# An antibody interface with a Corynebacterium XRE family regulator

The antibody Fv covered a largely helical surface of its target, an XRE family transcriptional regulator from Corynebacterium. This surface comprised a hydrophobic patch, acidic residues on its rim and a loop near the C-terminus.

Target sequence: MTNATHLAGVIPAWEVRHRIQRAREVAGLRQPQLAEAIGVSRATLANVEQGVREPRRGELIAIAFATGVDLQWLETGNAPAGNDPEGGVMVGHQGLEPRTR

Starting design: VH: EVQLVESGGGLVQPGGSLRLSCAASGFTVSLHPMNWVRQAPGKGLEWVGEIRHIANKSTTHYAESVKGRFTISRDDSKNSLYLQMNSLKTEDTAVYYCARQVYGYSPDVGSKILDGPWGQGTTVTVSS VL: DIVMTQTPLSLSVTPGQPASISCKSSQSLLHRYGFTLLNWVLQKPGQSPQRLIYEVSNRDSGVPDRFSGSGSGTDFTLKISRVEAEDVGVYYCMQFLGPTTFGQGTKLEIK

Co-folded model of the target and the binder:
Amino acid sequence: MTNATHLAGVIPAWEVRHRIQRAREVAGLRQPQLAEAIGVSRATLANVEQGVREPRRGELIAIAFATGVDLQWLETGNAPAGNDPEGGVMVGHQGLEPRTR
Amino acid sequence: EVQLVESGGGLVQPGGSLRLSCAASGFTVSLHPMNWVRQAPGKGLEWVGEIRHIANKSTTHYAESVKGRFTISRDDSKNSLYLQMNSLKTEDTAVYYCARQVYGYSPDVGSKILDGPWGQGTTVTVSS
Amino acid sequence: DIVMTQTPLSLSVTPGQPASISCKSSQSLLHRYGFTLLNWVLQKPGQSPQRLIYEVSNRDSGVPDRFSGSGSGTDFTLKISRVEAEDVGVYYCMQFLGPTTFGQGTKLEIK
Repeated sequence: MTNATHLAGVIPAWEVRHRIQRAREVAGLRQPQLAEAIGVSRATLANVEQGVREPRRGELIAIAFATGVDLQWLETGNAPAGNDPEGGVMVGHQGLEPRTR
Repeated sequence: EVQLVESGGGLVQPGGSLRLSCAASGFTVSLHPMNWVRQAPGKGLEWVGEIRHIANKSTTHYAESVKGRFTISRDDSKNSLYLQMNSLKTEDTAVYYCARQVYGYSPDVGSKILDGPWGQGTTVTVSS
Repeated sequence: DIVMTQTPLSLSVTPGQPASISCKSSQSLLHRYGFTLLNWVLQKPGQSPQRLIYEVSNRDSGVPDRFSGSGSGTDFTLKISRVEAEDVGVYYCMQFLGPTTFGQGTKLEIK
């Protein structure tokens, strides 16, 4: 009982910098491309992704728009309510990502 | 300097087709949502459609008045946006503009959600 | 679609006097991220549209400080504190919360 608990591995937390990197990678963007899309220098984006400083909320919002990744997940690591695994239906921000017709 | 230049307008008969171009310089077209907007003679501005940036799979959306007849596309190698117009109607007579949408950040202002710049426009006349 | 309604549709103003344009949306333009997706665009005679105000109240680069925007939710206002001859043209409000829509336009003329 207790010995198995002591042998369990540590689950590292996802920091916001890791979620930013993941968002960029899922979007298929290199650092210079995301930096251009959100209006910052590549060095500024690199500092945020490396954890040199905390991202500002405005930067996270711009990253969410540029990558199509949900801001709540980007900010917290938690999926928004109403997750839909079917695809073709986006779980996201009203009016800024999908303009469905 | 950021510039958008529309071209390809002209006179066409109802039922005809025309392809408009929007050449961009000073920015990468595939990294931004791009829009077509039109203005009929003596009328206000009307949104025609959009193509989203490559990160959103370049999906397109159209105003109901043009859906099924117009197609927006992008050529990344030429940094250009296109509007293919088929089955043209007299109601499609307008000046056509392309416009860039920017979702950015500045430490001085915070988030920036800008619409523009706008090009000079290209005129399409549909008449028999 | 979100309907944008401008009033008045036409203004005739003596130079140096103020002007005010109202824009009302059929639903709130407040995004759940806390910003409001409302811009103002000016089309001067014979020219293409140009940005004037973004995100309700922020002047675009080069826009004189006599222009100011205000409002929230569904009610928005563009004010010009002292109208000048170069301010003539048609002013449009526009929204990006849903598929883009424009107000009908307000034509500003000098008396």

All structures were computed rather than measured, so every effect on binding should be read as a prediction. Binder residues are marked HC (heavy chain) or LC (light chain) and numbered sequentially along each chain; unmarked residues belong to the target. Each mutation was made on the best design so far, termed the reference, and compared with it.

## The CDR3 loops

The first trial, HC Ile113→Asn, replaced a side chain resting against target Phe65. Predicted binding was essentially unchanged, and the starting design remained the reference. The asparagine found no lasting partner, and HC Tyr105 lost its backbone hydrogen bond with Ile38 as the binder shifted. The contacts did not explain why these losses were tolerated.

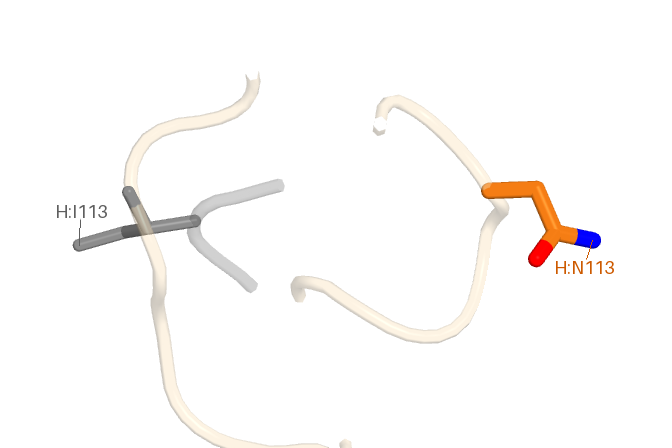
HC Ile113→Asn, with the old binder overlaid on the new pose, the old side chain gray and the new one orange; target residues, blue in other close-ups, are too distant to appear. These views use one predicted model apiece and draw its polar contacts as dashes; the text goes by what most predictions agree on, which may be fewer bonds.

LC Phe96→Ile removed a ring that only grazed target Leu96. Predicted binding improved, and the variant became the reference. The isoleucine made similarly faint contact with target His93, so the benefit may have come from a smaller side chain letting the binder settle differently.

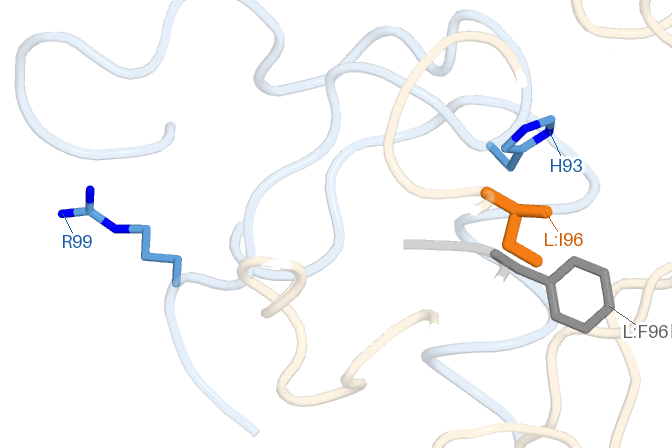
LC Phe96→Ile with target His93 and Arg99.

## The rim of the interface

In CDR-H1, HC His32→Tyr enlarged a residue lying against Ala37. With predicted binding about the same, the mutation was not kept. Tyrosine preserved that contact and added a hydrogen bond to the Glu36 backbone, which perhaps did little more than replace one to water.

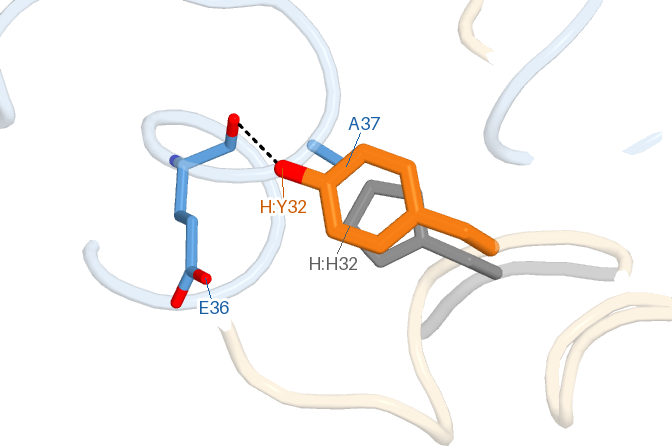
HC His32→Tyr beside target Glu36 and Ala37.

HC Ala55→Glu placed a charge in CDR-H2 where a methyl group had touched Thr67. It reduced predicted binding and was dropped. The glutamate lay against Ala27 instead, probably paying a desolvation cost without a positive partner to compensate.

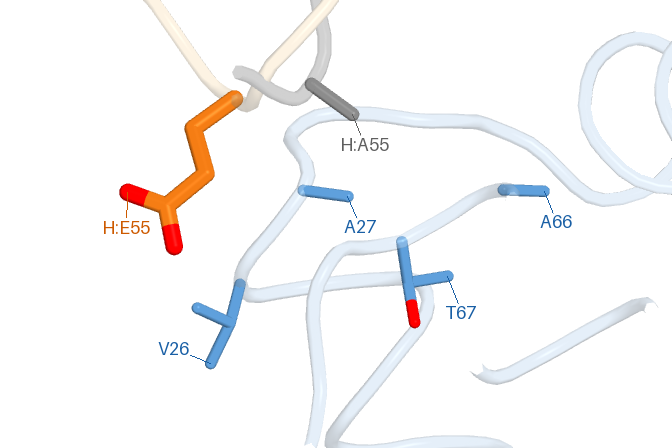
HC Ala55→Glu among target Val26, Ala27, Ala66 and Thr67.

The histidine against Ala37 was varied again in HC His32→Leu. Predicted binding was reduced, leaving the reference in place. Leucine still reached Ala37, and HC Tyr103 gained contact with Ala66. Given the tolerance of tyrosine, the position may have preferred a flat ring bearing a polar group.

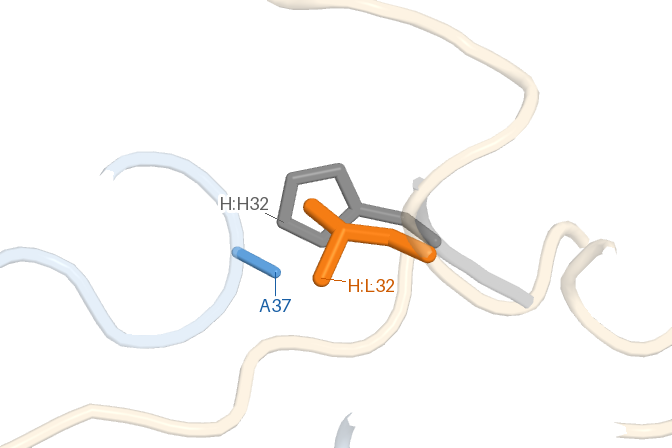
HC His32→Leu next to target Ala37.

LC Gly98→Pro altered a CDR-L3 residue with no persistent target contact. The result was reduced predicted binding, so glycine stayed. Although the new ring met the target's own Pro98, proline restricts the backbone and may have excluded a loop conformation open to glycine.

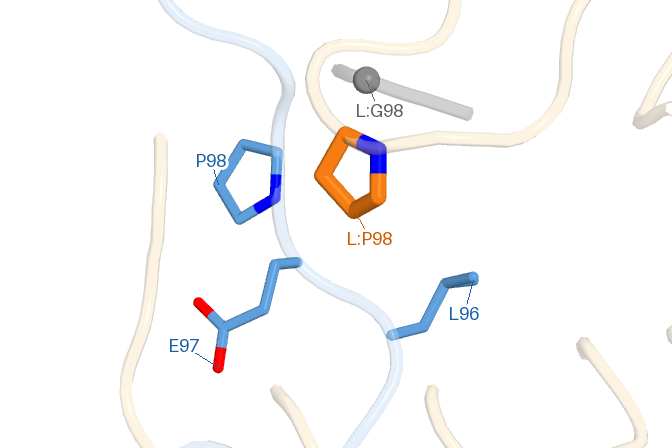
LC Gly98→Pro near target Leu96, Glu97 and Pro98, with the old binder overlaid on the new pose.

## CDR-H1 and CDR-H2 along the helices

HC His53→Asn changed a residue that touched Ala66 and hydrogen-bonded to the backbones of Phe65 and Ala66. Improved predicted binding made this variant the reference. The asparagine kept the bond to Ala66, HC Asn56 took over the one to Phe65, and LC Tyr33 gained a backbone hydrogen bond to Arg57. The compact amide plausibly allowed two side chains to share the helix end with better geometry.

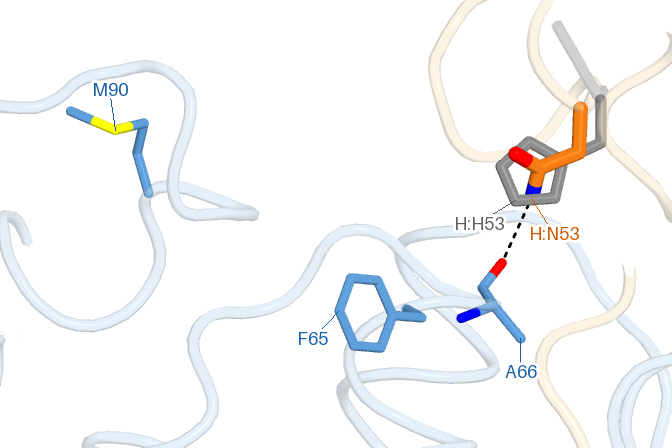
HC His53→Asn with target Phe65, Ala66 and Met90.

HC Leu31→Asn put a polar group where leucine had leaned on Gln33 and Glu36. Predicted binding was sharply reduced, and leucine was retained. The asparagine hydrogen-bonded to Glu36 and the Gln33 backbone; HC His32 also bonded to Glu36, while HC Thr28 lost a bond to it. The new polar contacts apparently could not replace nonpolar packing against the carbon stems of these target side chains.

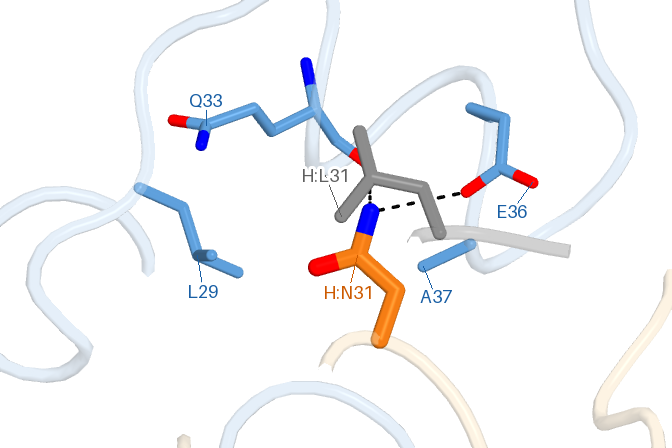
HC Leu31→Asn facing target Leu29, Gln33, Glu36 and Ala37.

The next trial, HC Asn56→Gly, removed the amide now bonded to the Phe65 backbone. It reduced predicted binding and was not carried forward. Glycine made no stable contact, and the bond from LC Tyr33 to Arg57 also disappeared. Lost hydrogen bonding and a more flexible loop were both plausible causes.

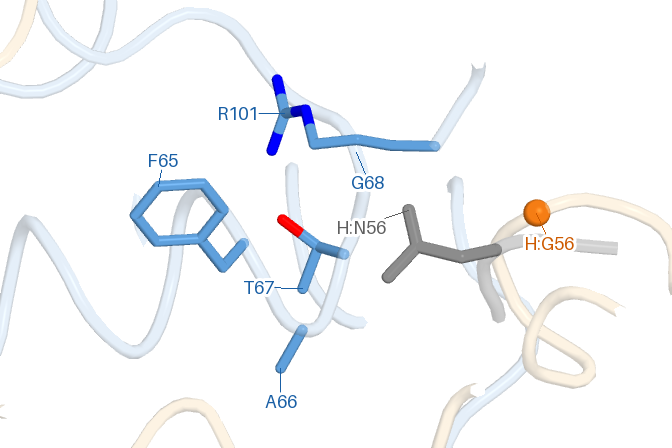
HC Asn56→Gly near target Phe65, Ala66, Thr67, Gly68 and Arg101.

HC His32→Val introduced a short, branched side chain where histidine met Ala37. Predicted binding was reduced, and the reference stood. Valine did not engage the target, and HC Ile113 parted from Phe65. Because leucine had reached Ala37 yet also fared worse, loss of the ring seemed a better explanation than length alone.

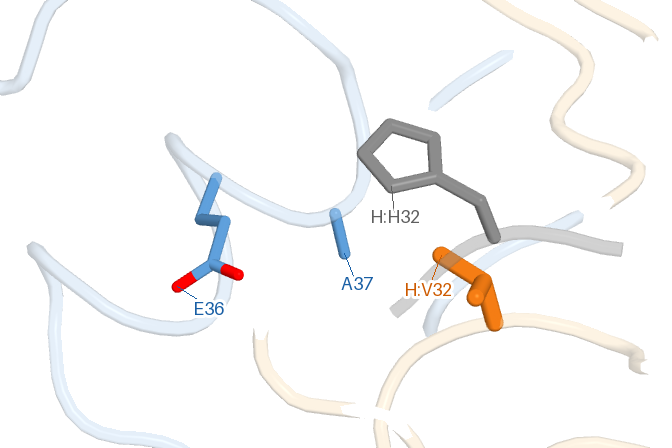
HC His32→Val beside target Glu36 and Ala37.

## The hydrophobic patch and the C-terminal loop

In CDR-L1, LC Phe35→Leu exchanged the ring lying on Ile61 and Phe65 for an aliphatic group. This improved predicted binding and gave a new reference. Leucine held both contacts, and LC Tyr33 gained Ala64, although HC His32 left Ala37. Less bulk probably let the loop fit the patch more closely.

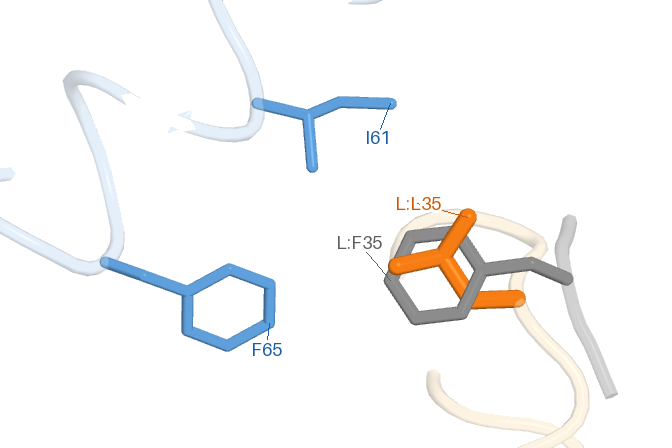
LC Phe35→Leu against target Ile61 and Phe65.

LC His31→Pro replaced a residue touching Phe65, Gly95 and Leu96 of the target. A large reduction in predicted binding followed, and the variant was set aside. Proline maintained none of these contacts, LC Arg32 lost its salt bridge with Asp70, and HC Tyr103 left Ala66. A distorted CDR-L1 may thus have unsettled the wider interface.

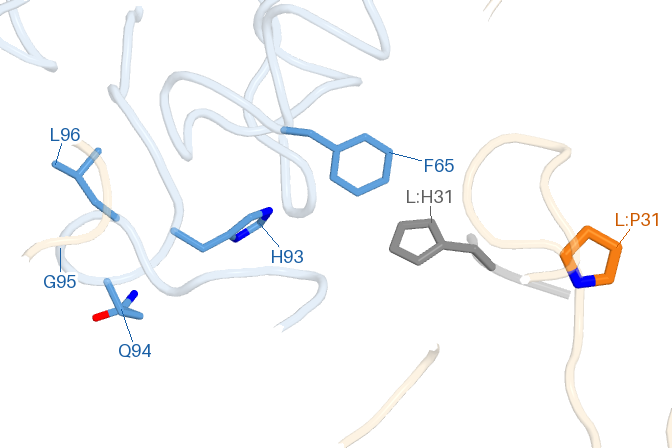
LC His31→Pro with target Phe65 and His93 through Leu96.

LC Tyr33→Phe deleted a hydroxyl bonded to the Leu71 backbone, on a ring contacting Ala64, Phe65 and Leu71. Predicted binding was effectively unchanged, so tyrosine stayed. Phenylalanine lost that bond but kept the packing and the backbone hydrogen bond to Arg57, suggesting that the hydroxyl contributed little.

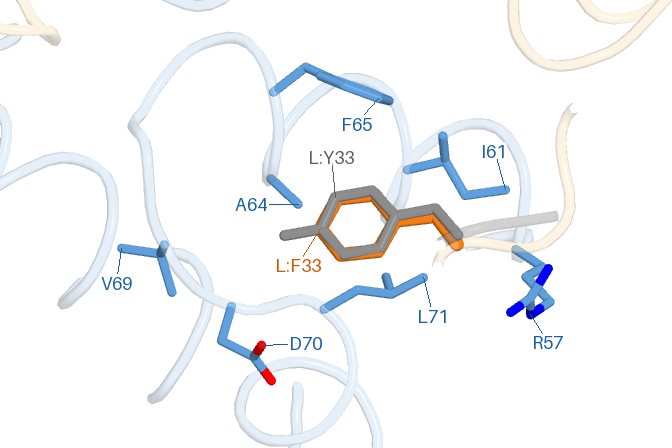
LC Tyr33→Phe among target residues including Arg57, Ala64, Phe65 and Leu71.

HC Arg52→Lys modified a residue that only brushed target Glu97, Pro98 and Thr100. Predicted binding was improved, and the mutation joined the reference. Lysine hydrogen-bonded to the Gly95 backbone, and a close approach between the like charges of HC Glu50 and target Glu97 disappeared. Both changes probably helped, perhaps aided by HC His32 returning to Ala37 and LC Tyr33 reaching Ile61.

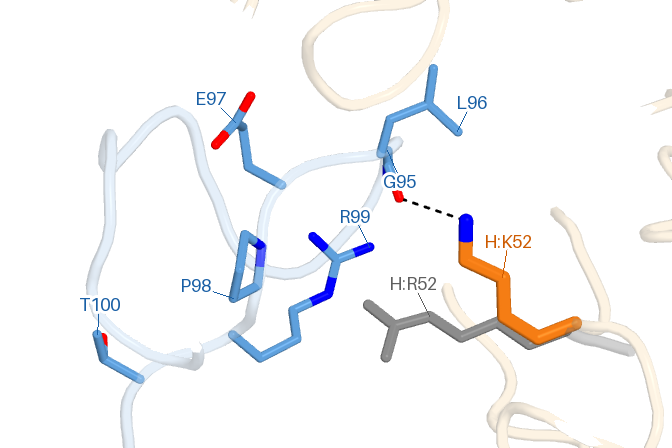
HC Arg52→Lys alongside target Gly95 through Thr100.

In CDR-H3, HC Ser111→Tyr enlarged a side chain adjoining Gly58 and Ile61. Predicted binding was reduced, so serine remained. Tyrosine touched the same residues, but HC His32 lost Ala37 and LC Tyr33 lost Ile61, suggesting that the ring crowded the interface without gaining partners.

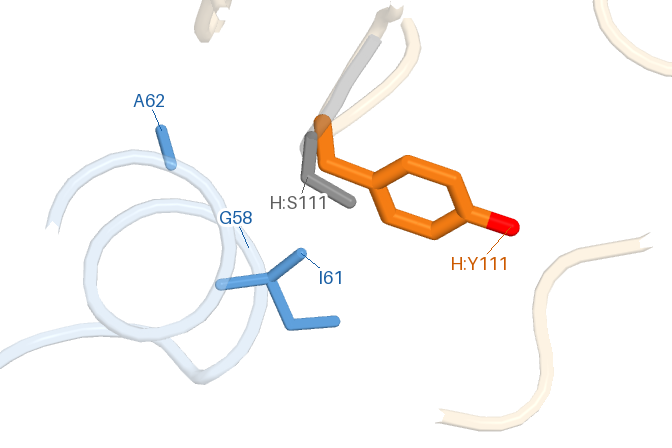
HC Ser111→Tyr against target Gly58, Ile61 and Ala62.

## The interface as a whole

The best design combined HC His53→Asn/HC Arg52→Lys/LC Phe35→Leu/LC Phe96→Ile. Its predicted binding was greatly improved over the start, and its interface was modelled with confidence. Each of these mutations shifted the pose, so local explanations remained tentative.

Final design: VH: EVQLVESGGGLVQPGGSLRLSCAASGFTVSLHPMNWVRQAPGKGLEWVGEIKNIANKSTTHYAESVKGRFTISRDDSKNSLYLQMNSLKTEDTAVYYCARQVYGYSPDVGSKILDGPWGQGTTVTVSS VL: DIVMTQTPLSLSVTPGQPASISCKSSQSLLHRYGLTLLNWVLQKPGQSPQRLIYEVSNRDSGVPDRFSGSGSGTDFTLKISRVEAEDVGVYYCMQILGPTTFGQGTKLEIK

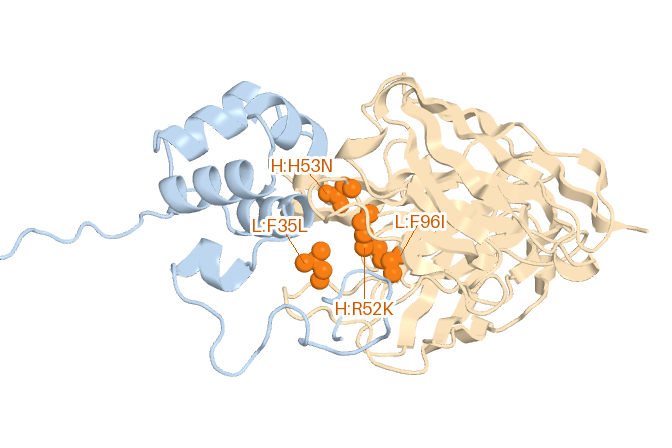
The final complex, with the target pale blue, the binder pale orange and side chains differing from the start shown as orange spheres.

The predictions favored a binder that surrounded target Phe65 and its hydrophobic neighbors with HC Tyr103, LC His31, an aromatic ring at LC 33 and leucine at LC 35. HC Ile113 joined this cluster but tolerated asparagine. At the rim, nonpolar HC Leu31 covered Gln33 and Glu36. The model also paired HC Thr28 with Glu36, HC Tyr105 with the Ile38 backbone and LC Arg32 with Asp70, although these positions were never varied.

Exposed target backbone was best matched by asparagines at HC 53 and HC 56 and lysine at HC 52. The predictions also preferred a polar ring at HC 32 and isoleucine over phenylalanine at LC 96. They disfavored proline at LC 31 or LC 98, glutamate at HC 55, aliphatic residues at HC 32, a bulky ring at HC 111, and trading the packing at HC 31 for hydrogen bonds.